Designing a nanobody against the biotinyl-binding domain of acetyl-CoA carboxylase 2

A loop methionine, next to the lysine that carries biotin, is the most distinctive residue of this site on the biotinyl-binding domain of human acetyl-CoA carboxylase 2. The binder is a 118-residue nanobody. All structures and binding changes here are computed predictions, not observations.

Target sequence: FEKENDPTVLRSPSAGKLTQYTVEDGGHVEAGSSYAEMEVMKMIMTLNVQERGRVKYIKRPGAVLEAGCVVARLE

Starting binder: EVQLVESGGGLVQPGGSLTLSCAASGSTSSIDIMAWYRQAPGKKRELVAGINRGGSTNYADSVKGRFTISRDNAKNSVYLQMNSLRAEDTAVYYCAVLSSGGNAREHWGQGTLVTVSS

Numbering runs sequentially along each chain, not by an antibody scheme. That methionine, target M41, lies against binder I33, A35, Y37 and L47. The binder's CDR1 and CDR2 loops meet the strand at target M43 to T46, while CDR3 reaches target S12 to S14 and N48. Every mutation is made in the binder, on the current lead, which at first is the starting design.

Problem: Trial 1 makes G50→K in CDR2 and R105→H in CDR3, where the old residues graze target M43 and P13 respectively. Will the target be bound less tightly?

Solution: Yes, far less tightly, by prediction. No reliable binding pose emerges. Lysine may not fit where glycine sits, though the two mutations cannot be separated.

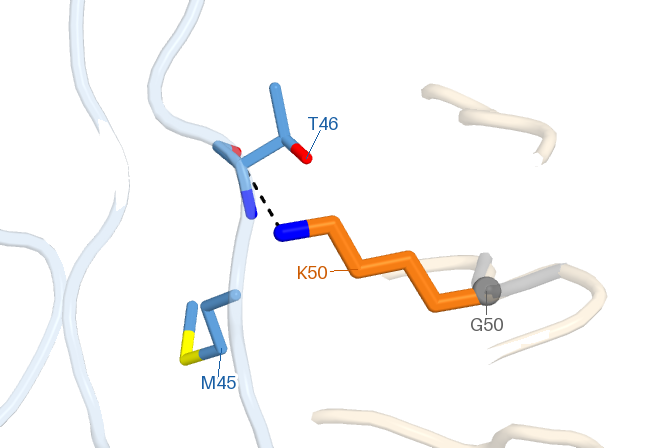
Binder G50→K is shown with target M45 and T46, with the old side chain gray, the new one orange and target residues blue. Throughout, dashed lines are the polar contacts of just the one model drawn; only those that persist from model to model count as bonds in the text.

Problem: Trial 2 combines D32→N, I51→Y and S100→V, one in each CDR. D32 rests on target M45, I51 brushes target M43, and S100 meets target N48. Both D32 and S100 hydrogen-bond to target T46. These mutations would impair recognition: true?

Solution: True, predicted recognition is badly impaired, and the binder's placement becomes uncertain. Valine lacks serine's hydroxyl, so lost bonding to target T46 is one possible cause.

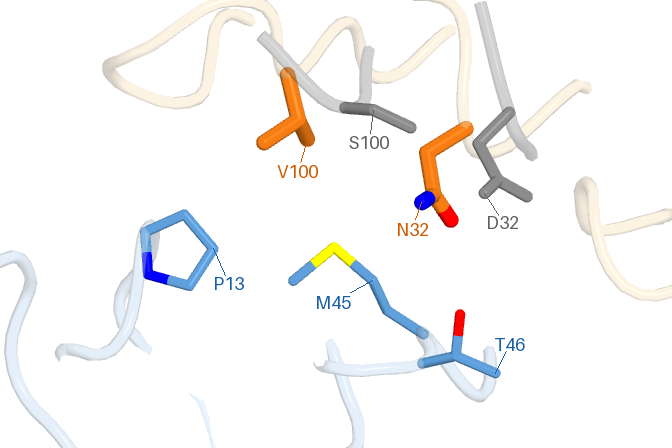
Binder S100→V and D32→N appear with target P13, M45 and T46.

Problem: Trial 3 makes G50→I, A104→L and R105→Y. A104 in CDR3 lies against target S12 and P13, while G50 and R105 skim target M43 and P13. Which binds more tightly, the variant or the current lead?

Solution: The current lead, by a wide computed margin. The variant finds no dependable pose, perhaps because three larger side chains crowd the interface.

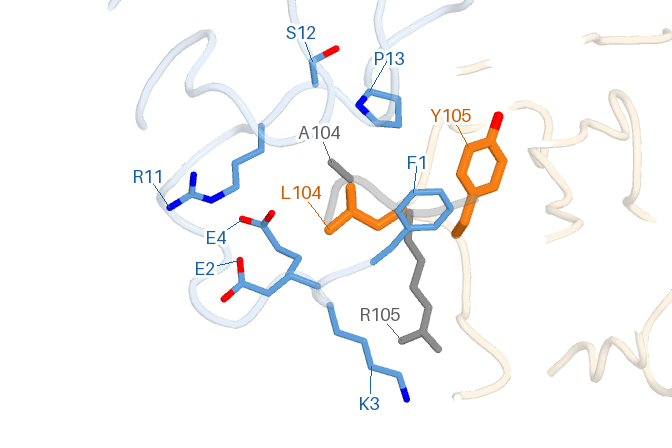
Binder A104→L and R105→Y appear with target F1 to E4 and R11 to P13.

Problem: Trial 4 makes D32→L, I51→Y and N58→Q. N58 in CDR2 hydrogen-bonds to the backbone of target M41 and leans on target K42 and M43. D32 meets target M45 and T46, and I51 grazes target M43. Does binding go up, down or stay flat?

Solution: Down, in the prediction, and the pose changes. Binder L32 touches target P13 and M45 but has no bond to target T46, and binder Y51 remains marginal. Binder Q58 rests on target M43 and bonds to the backbone of target I44 instead. Losing the original hydrogen bonds may let the binder shift.

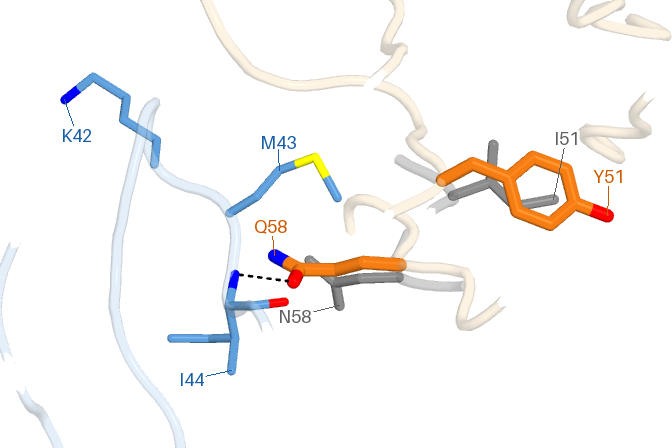
Binder N58→Q and I51→Y appear with target K42, M43 and I44.

Problem: Trial 5 alters CDR3 with S99→L, G102→S and N103→P. The old contacts are all faint: S99 with target P13 and M45, G102 with target V9, R11, N48 and Q50, and N103 with target N5. Is this a worse binder?

Solution: Yes, it is predicted to be far worse, with no trustworthy pose. Such light contacts do not explain the loss, although proline may restrict the loop's shape.

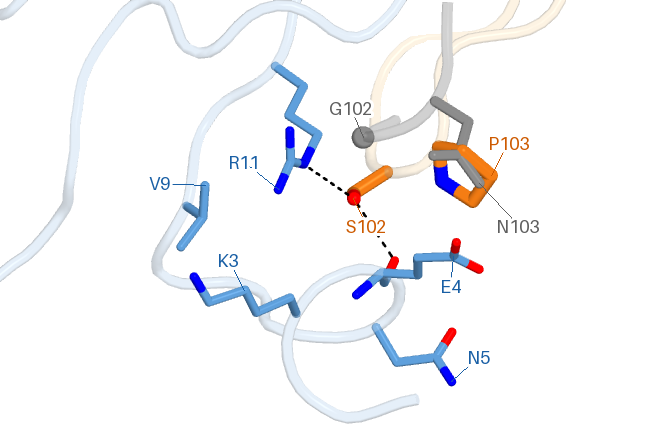
Binder G102→S and N103→P appear with target N5, V9 and R11.

Problem: Trial 6 brings D32→L, G102→Q and N103→H. D32 holds target M45 and T46, while G102 and N103 hover near target R11 and N5. What is the net effect on binding?

Solution: A large predicted loss, with no settled pose. Leucine cannot replace aspartate's hydrogen bond to the target backbone, and the bulkier CDR3 residues may add to the cost.

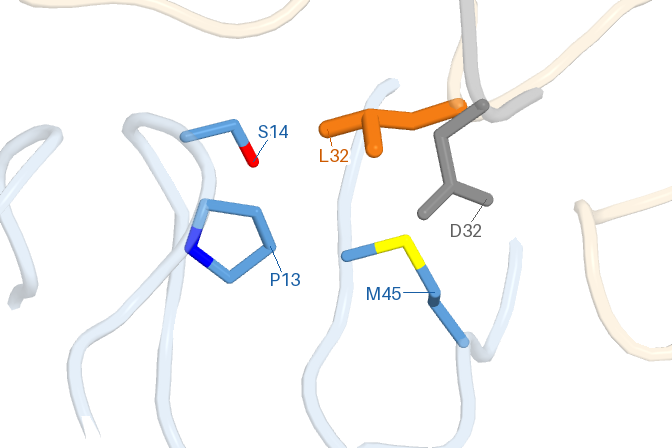
Binder D32→L appears with target P13, S14 and M45.

Problem: Trial 7 pairs N58→Y with E106→P. N58 engages target M41 to K42 and M43, and E106 in CDR3 just reaches target P13. Will the target be held less tightly?

Solution: Yes, a much weaker hold is expected, and the complex cannot be placed with confidence. Tyrosine may be too large for asparagine's spot, and proline may distort CDR3.

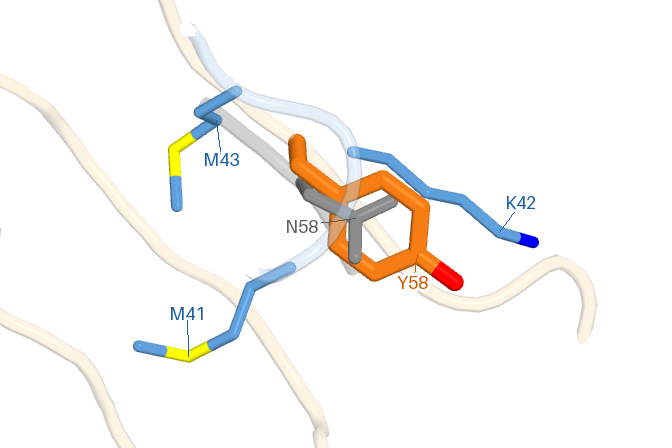
Binder N58→Y appears with target M41, K42 and M43.

Problem: Trial 8 makes N58→H, G102→S and E106→A. N58 bonds to the backbone of target M41, while G102 and E106 lightly touch target Q50 and P13. Recognition would suffer: true?

Solution: True, it suffers greatly in the model. Binder H58 still lies on target M41, K42 and M43, but the hydrogen bond is gone, and binder A35 and Y37 lose their packing on target M41. A new bond from binder S102 to target Q50 does not compensate. Asparagine's bond plausibly keeps the methionine loop seated.

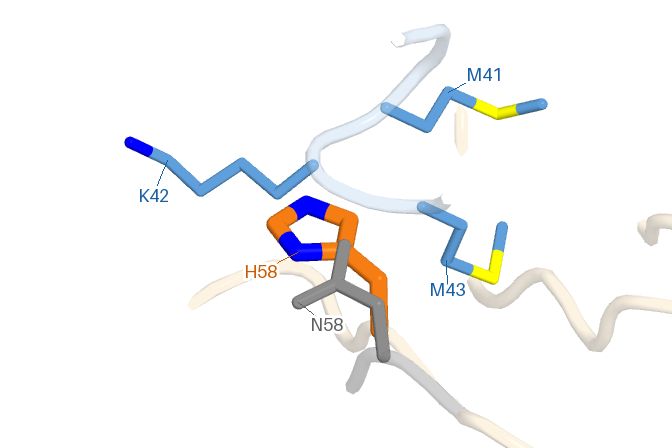
Binder N58→H appears with target M41, K42 and M43.

Problem: Trial 9 makes I33→M, N52→M and L98→F. I33 nestles among target V40, M41, M43 and M45. N52 in CDR2 touches target M43 and bonds to the backbone of target I44, and L98 in CDR3 covers target S14, V40 and M45. Does the variant or the current lead bind more tightly?

Solution: The current lead is predicted to, by far. The variant has no convincing pose, which suggests that this greasy patch needs matching shape as well as hydrophobicity.

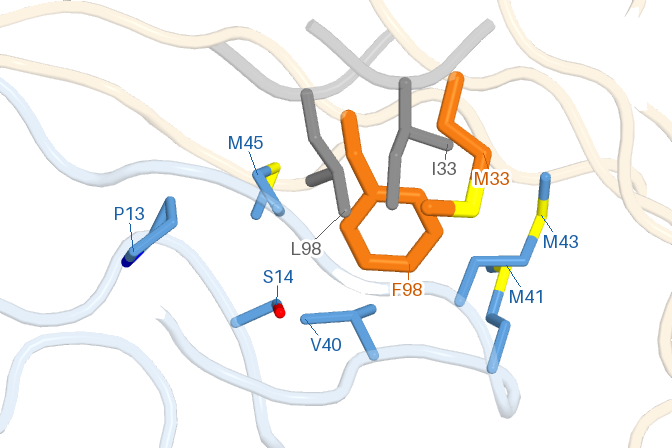
Binder L98→F and I33→M appear with target S14, V40, M41, M43 and M45.

Problem: Trial 10 makes N103→K and E106→L, at positions that skim target N5 and P13. Is binding up, down or flat?

Solution: About flat, as computed, so the lead stays. Binder K103 settles against target N5, and binder L106 has no steady partner. Binder S100 gains contacts and binder L98 shifts toward target P13, while binder A35 leaves target M41. Gains and losses may cancel.

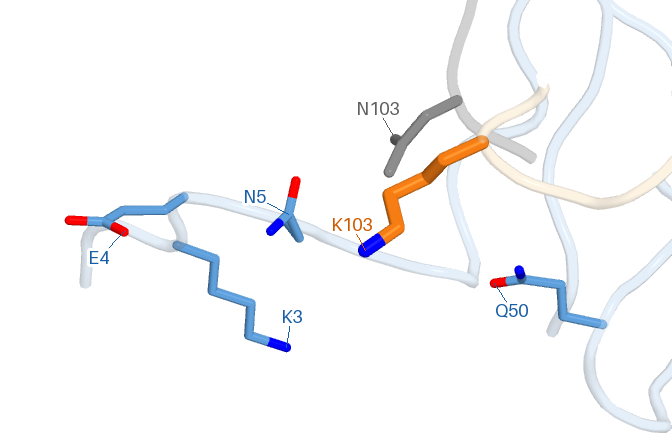
Binder N103→K appears with target K3, E4, N5 and Q50.

Problem: Trial 11 changes CDR2 with I51→L and N58→Y. I51 scarcely meets target M43, whereas N58 bonds to target M41. Does this make a worse binder?

Solution: Yes, a far worse one by prediction, without a reliable pose. Every replacement of binder N58 so far accompanies a loss, pointing to a need for its small amide, though none is tested alone.

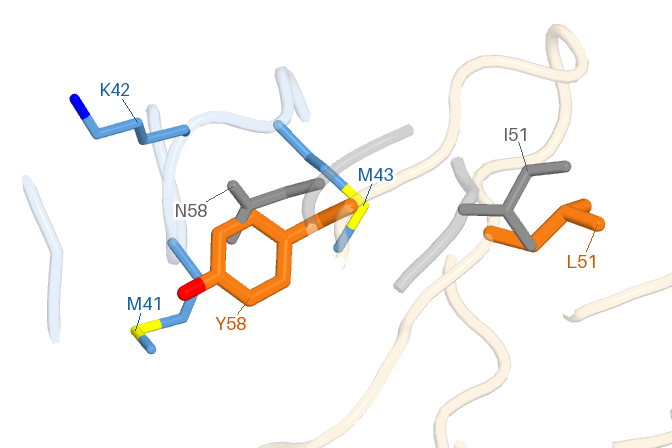
Binder N58→Y and I51→L appear with target M41, K42 and M43.

Problem: Trial 12 makes G101→S and G102→S in CDR3. Both glycines brush target N48, and G102 also grazes target V9, R11 and Q50. What is the net effect?

Solution: A net gain in predicted binding, and the variant becomes the current lead. Binder S102 lies against target L10, and its backbone hydrogen-bonds to target Q50. Binder S101 only skims target N48 and Q50. The serines may steady a flexible loop without crowding it.

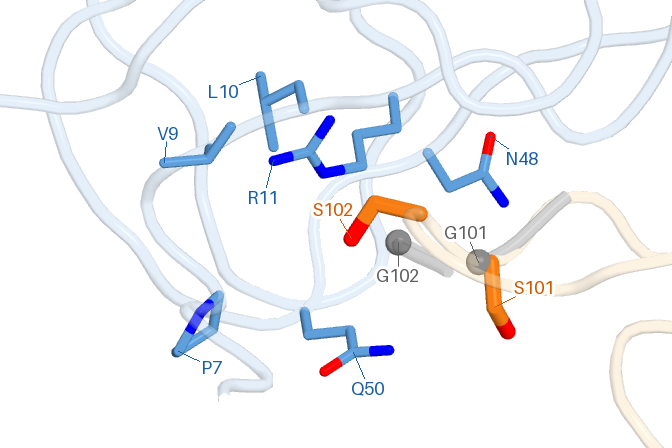
Binder G102→S and G101→S appear with target L10, R11, N48 and Q50.

Problem: Trial 13 makes N52→G, S99→I and R105→I. N52 engages target M43 and the backbone of target I44, while the other two lightly touch target P13. Will the target be bound less tightly?

Solution: Yes, far less tightly in the model. Binder G52 hardly reaches target M43 and makes no bond to target I44, and the isoleucines find little to touch. Despite some new contacts elsewhere, target M41 loses its packing with binder I33 and A35 and its bond to binder N58. Removing the asparagine may loosen this whole region.

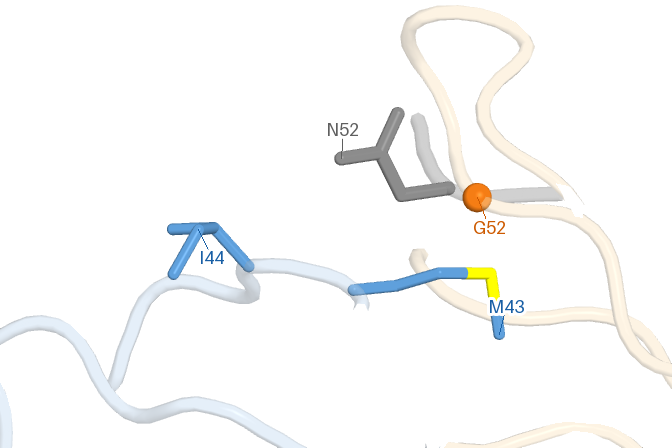
Binder N52→G appears with target M43 and I44.

Problem: Trial 14 makes L98→I, N103→G and E106→M. In the current lead, L98 covers target S14, V40 and M45, N103 rests on target R11, and E106 grazes target P13 and M41. This would impair recognition: true?

Solution: Not true; predicted recognition stays about steady, and the lead is unchanged. Binder I98 trades target V40 for P13, while binder G103 and M106 make only faint contacts. Binder R105 gains a salt bridge to target E4, perhaps offsetting lost packing on target L10 and R11.

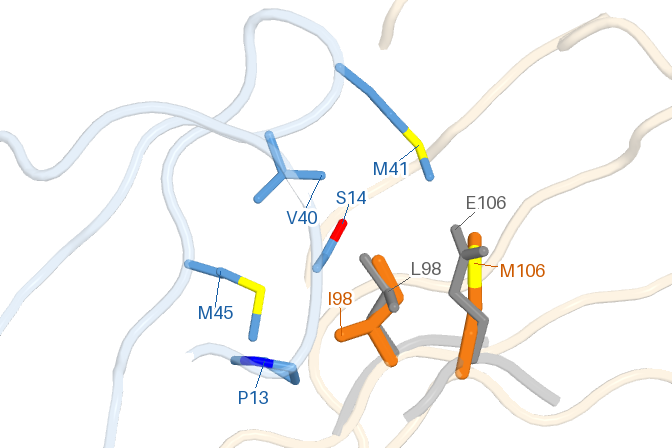
Binder L98→I and E106→M appear with target P13, S14, V40, M41 and M45.

Problem: Trial 15 makes L98→I, S99→L and A104→S. L98 sits on target S14, V40 and M45, and both S99 and A104 brush target P13. Which binds more tightly, the variant or the current lead?

Solution: The variant, by a slight predicted margin, and it becomes the current lead. Binder I98 lies on target P13, S14 and M45, and binder E106 gains a hydrogen bond to target S14. Binder L99 and S104 touch little, so a small adjustment of the loop may be responsible.

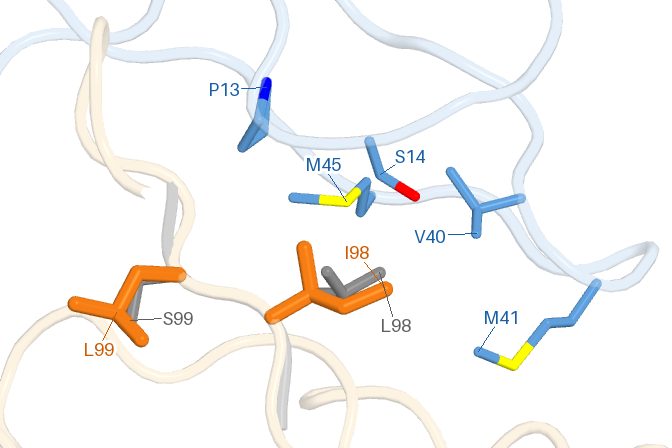
Binder L98→I and S99→L appear with target P13, S14, V40 and M45.

Problem: Trial 16 makes S102→G, N103→G and E106→M. S102 now touches target L10 and hydrogen-bonds to target N48 and Q50. N103 bonds to the backbone of target D6, V9 and R11, and E106 to target S14. Up, down or flat?

Solution: Up, by prediction, and the variant becomes the current lead despite losing those bonds. New backbone-to-backbone bonds join binder R105 and M106 to target P13, and binder S104 to target G68, while binder S101 settles on target N48. The glycines, which touch little, may let the loop lie closer. Two of these mutations also appear in the neutral trial 14, so context probably matters.

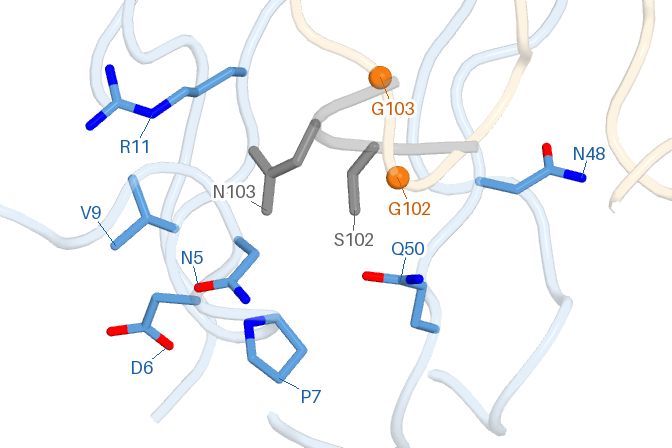
Binder N103→G and S102→G appear with target D6, V9, R11, N48 and Q50.

Problem: Trial 17 makes A35→M, G50→D and M106→V. A35 in CDR1 abuts target M41, G50 skims target M43, and the M106 backbone bonds to target P13. Is the result a worse binder?

Solution: Yes, far worse as computed, with no credible pose. Extra bulk or charge beside the target's methionines may be to blame, as may a branched valine in CDR3.

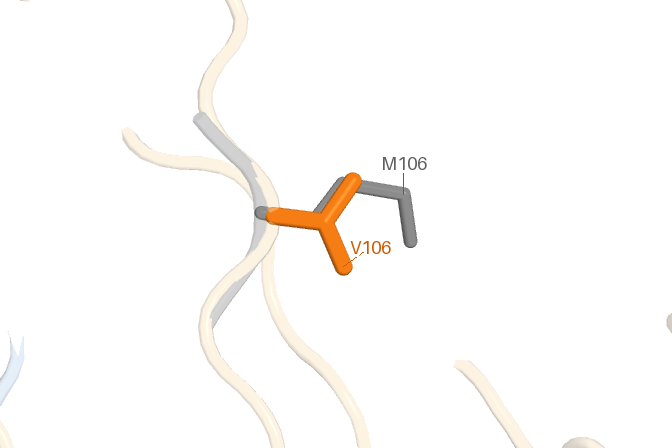
Binder M106→V is shown in close-up.

Problem: Trial 18 makes D32→Y, A35→L and S104→K. D32 engages target M45 and T46, A35 touches target M41, and the S104 backbone bonds to target G68. What is the net effect?

Solution: A large loss in predicted binding, and the pose is unresolved. All three side chains grow, so crowding is plausible, but no single mutation can be blamed.

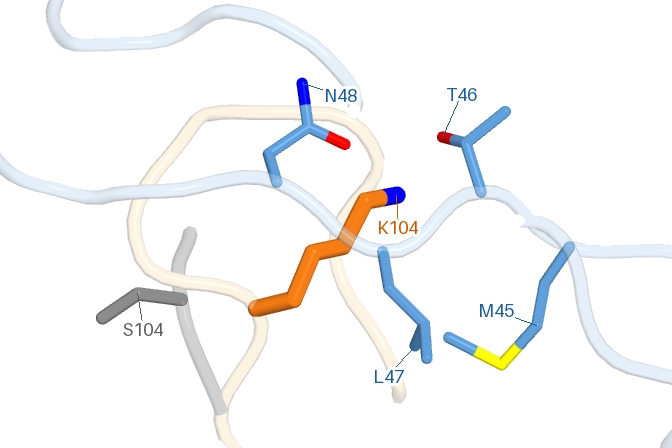
Binder S104→K appears with target M45, T46, L47 and N48.

The best design overall comes from trial 16 and is predicted to bind far better than the start. It carries L98→I, S99→L, G101→S, N103→G, A104→S and E106→M, all in CDR3, with position 102 back at glycine.

Final binder: EVQLVESGGGLVQPGGSLTLSCAASGSTSSIDIMAWYRQAPGKKRELVAGINRGGSTNYADSVKGRFTISRDNAKNSVYLQMNSLRAEDTAVYYCAVILSSGGSRMHWGQGTLVTVSS

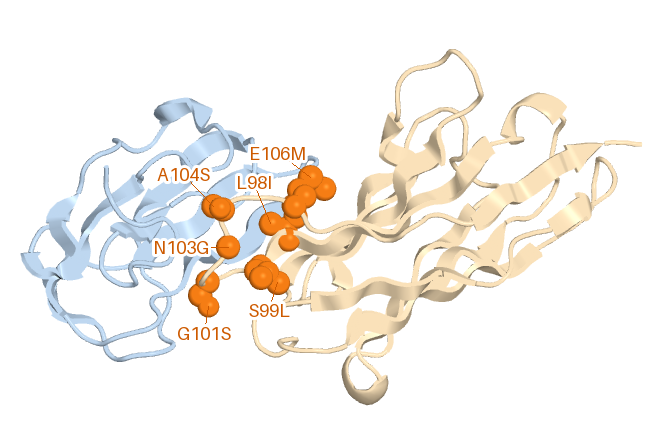
The final complex shows the target in pale blue and the binder in pale orange, with side chains that differ from the start as orange spheres.

The predictions favor a close hydrophobic fit around target M41, M43 and M45, supplied by binder I33, a small A35, the unvaried framework residues Y37 and L47, and isoleucine or leucine at 98. They also favor short polar side chains at binder D32, N52 and N58, which hydrogen-bond to the target backbone. In CDR3, they favor serines at 100, 101 and 104 around glycines at 102 and 103, in a loop whose backbone bonds to target N48, G68 and P13.

They disfavor enlarging binder A35 or G50, replacing those three polar anchors, and putting proline at 103 or 106. Since every trial changes several residues, each of these preferences is an inference from combinations.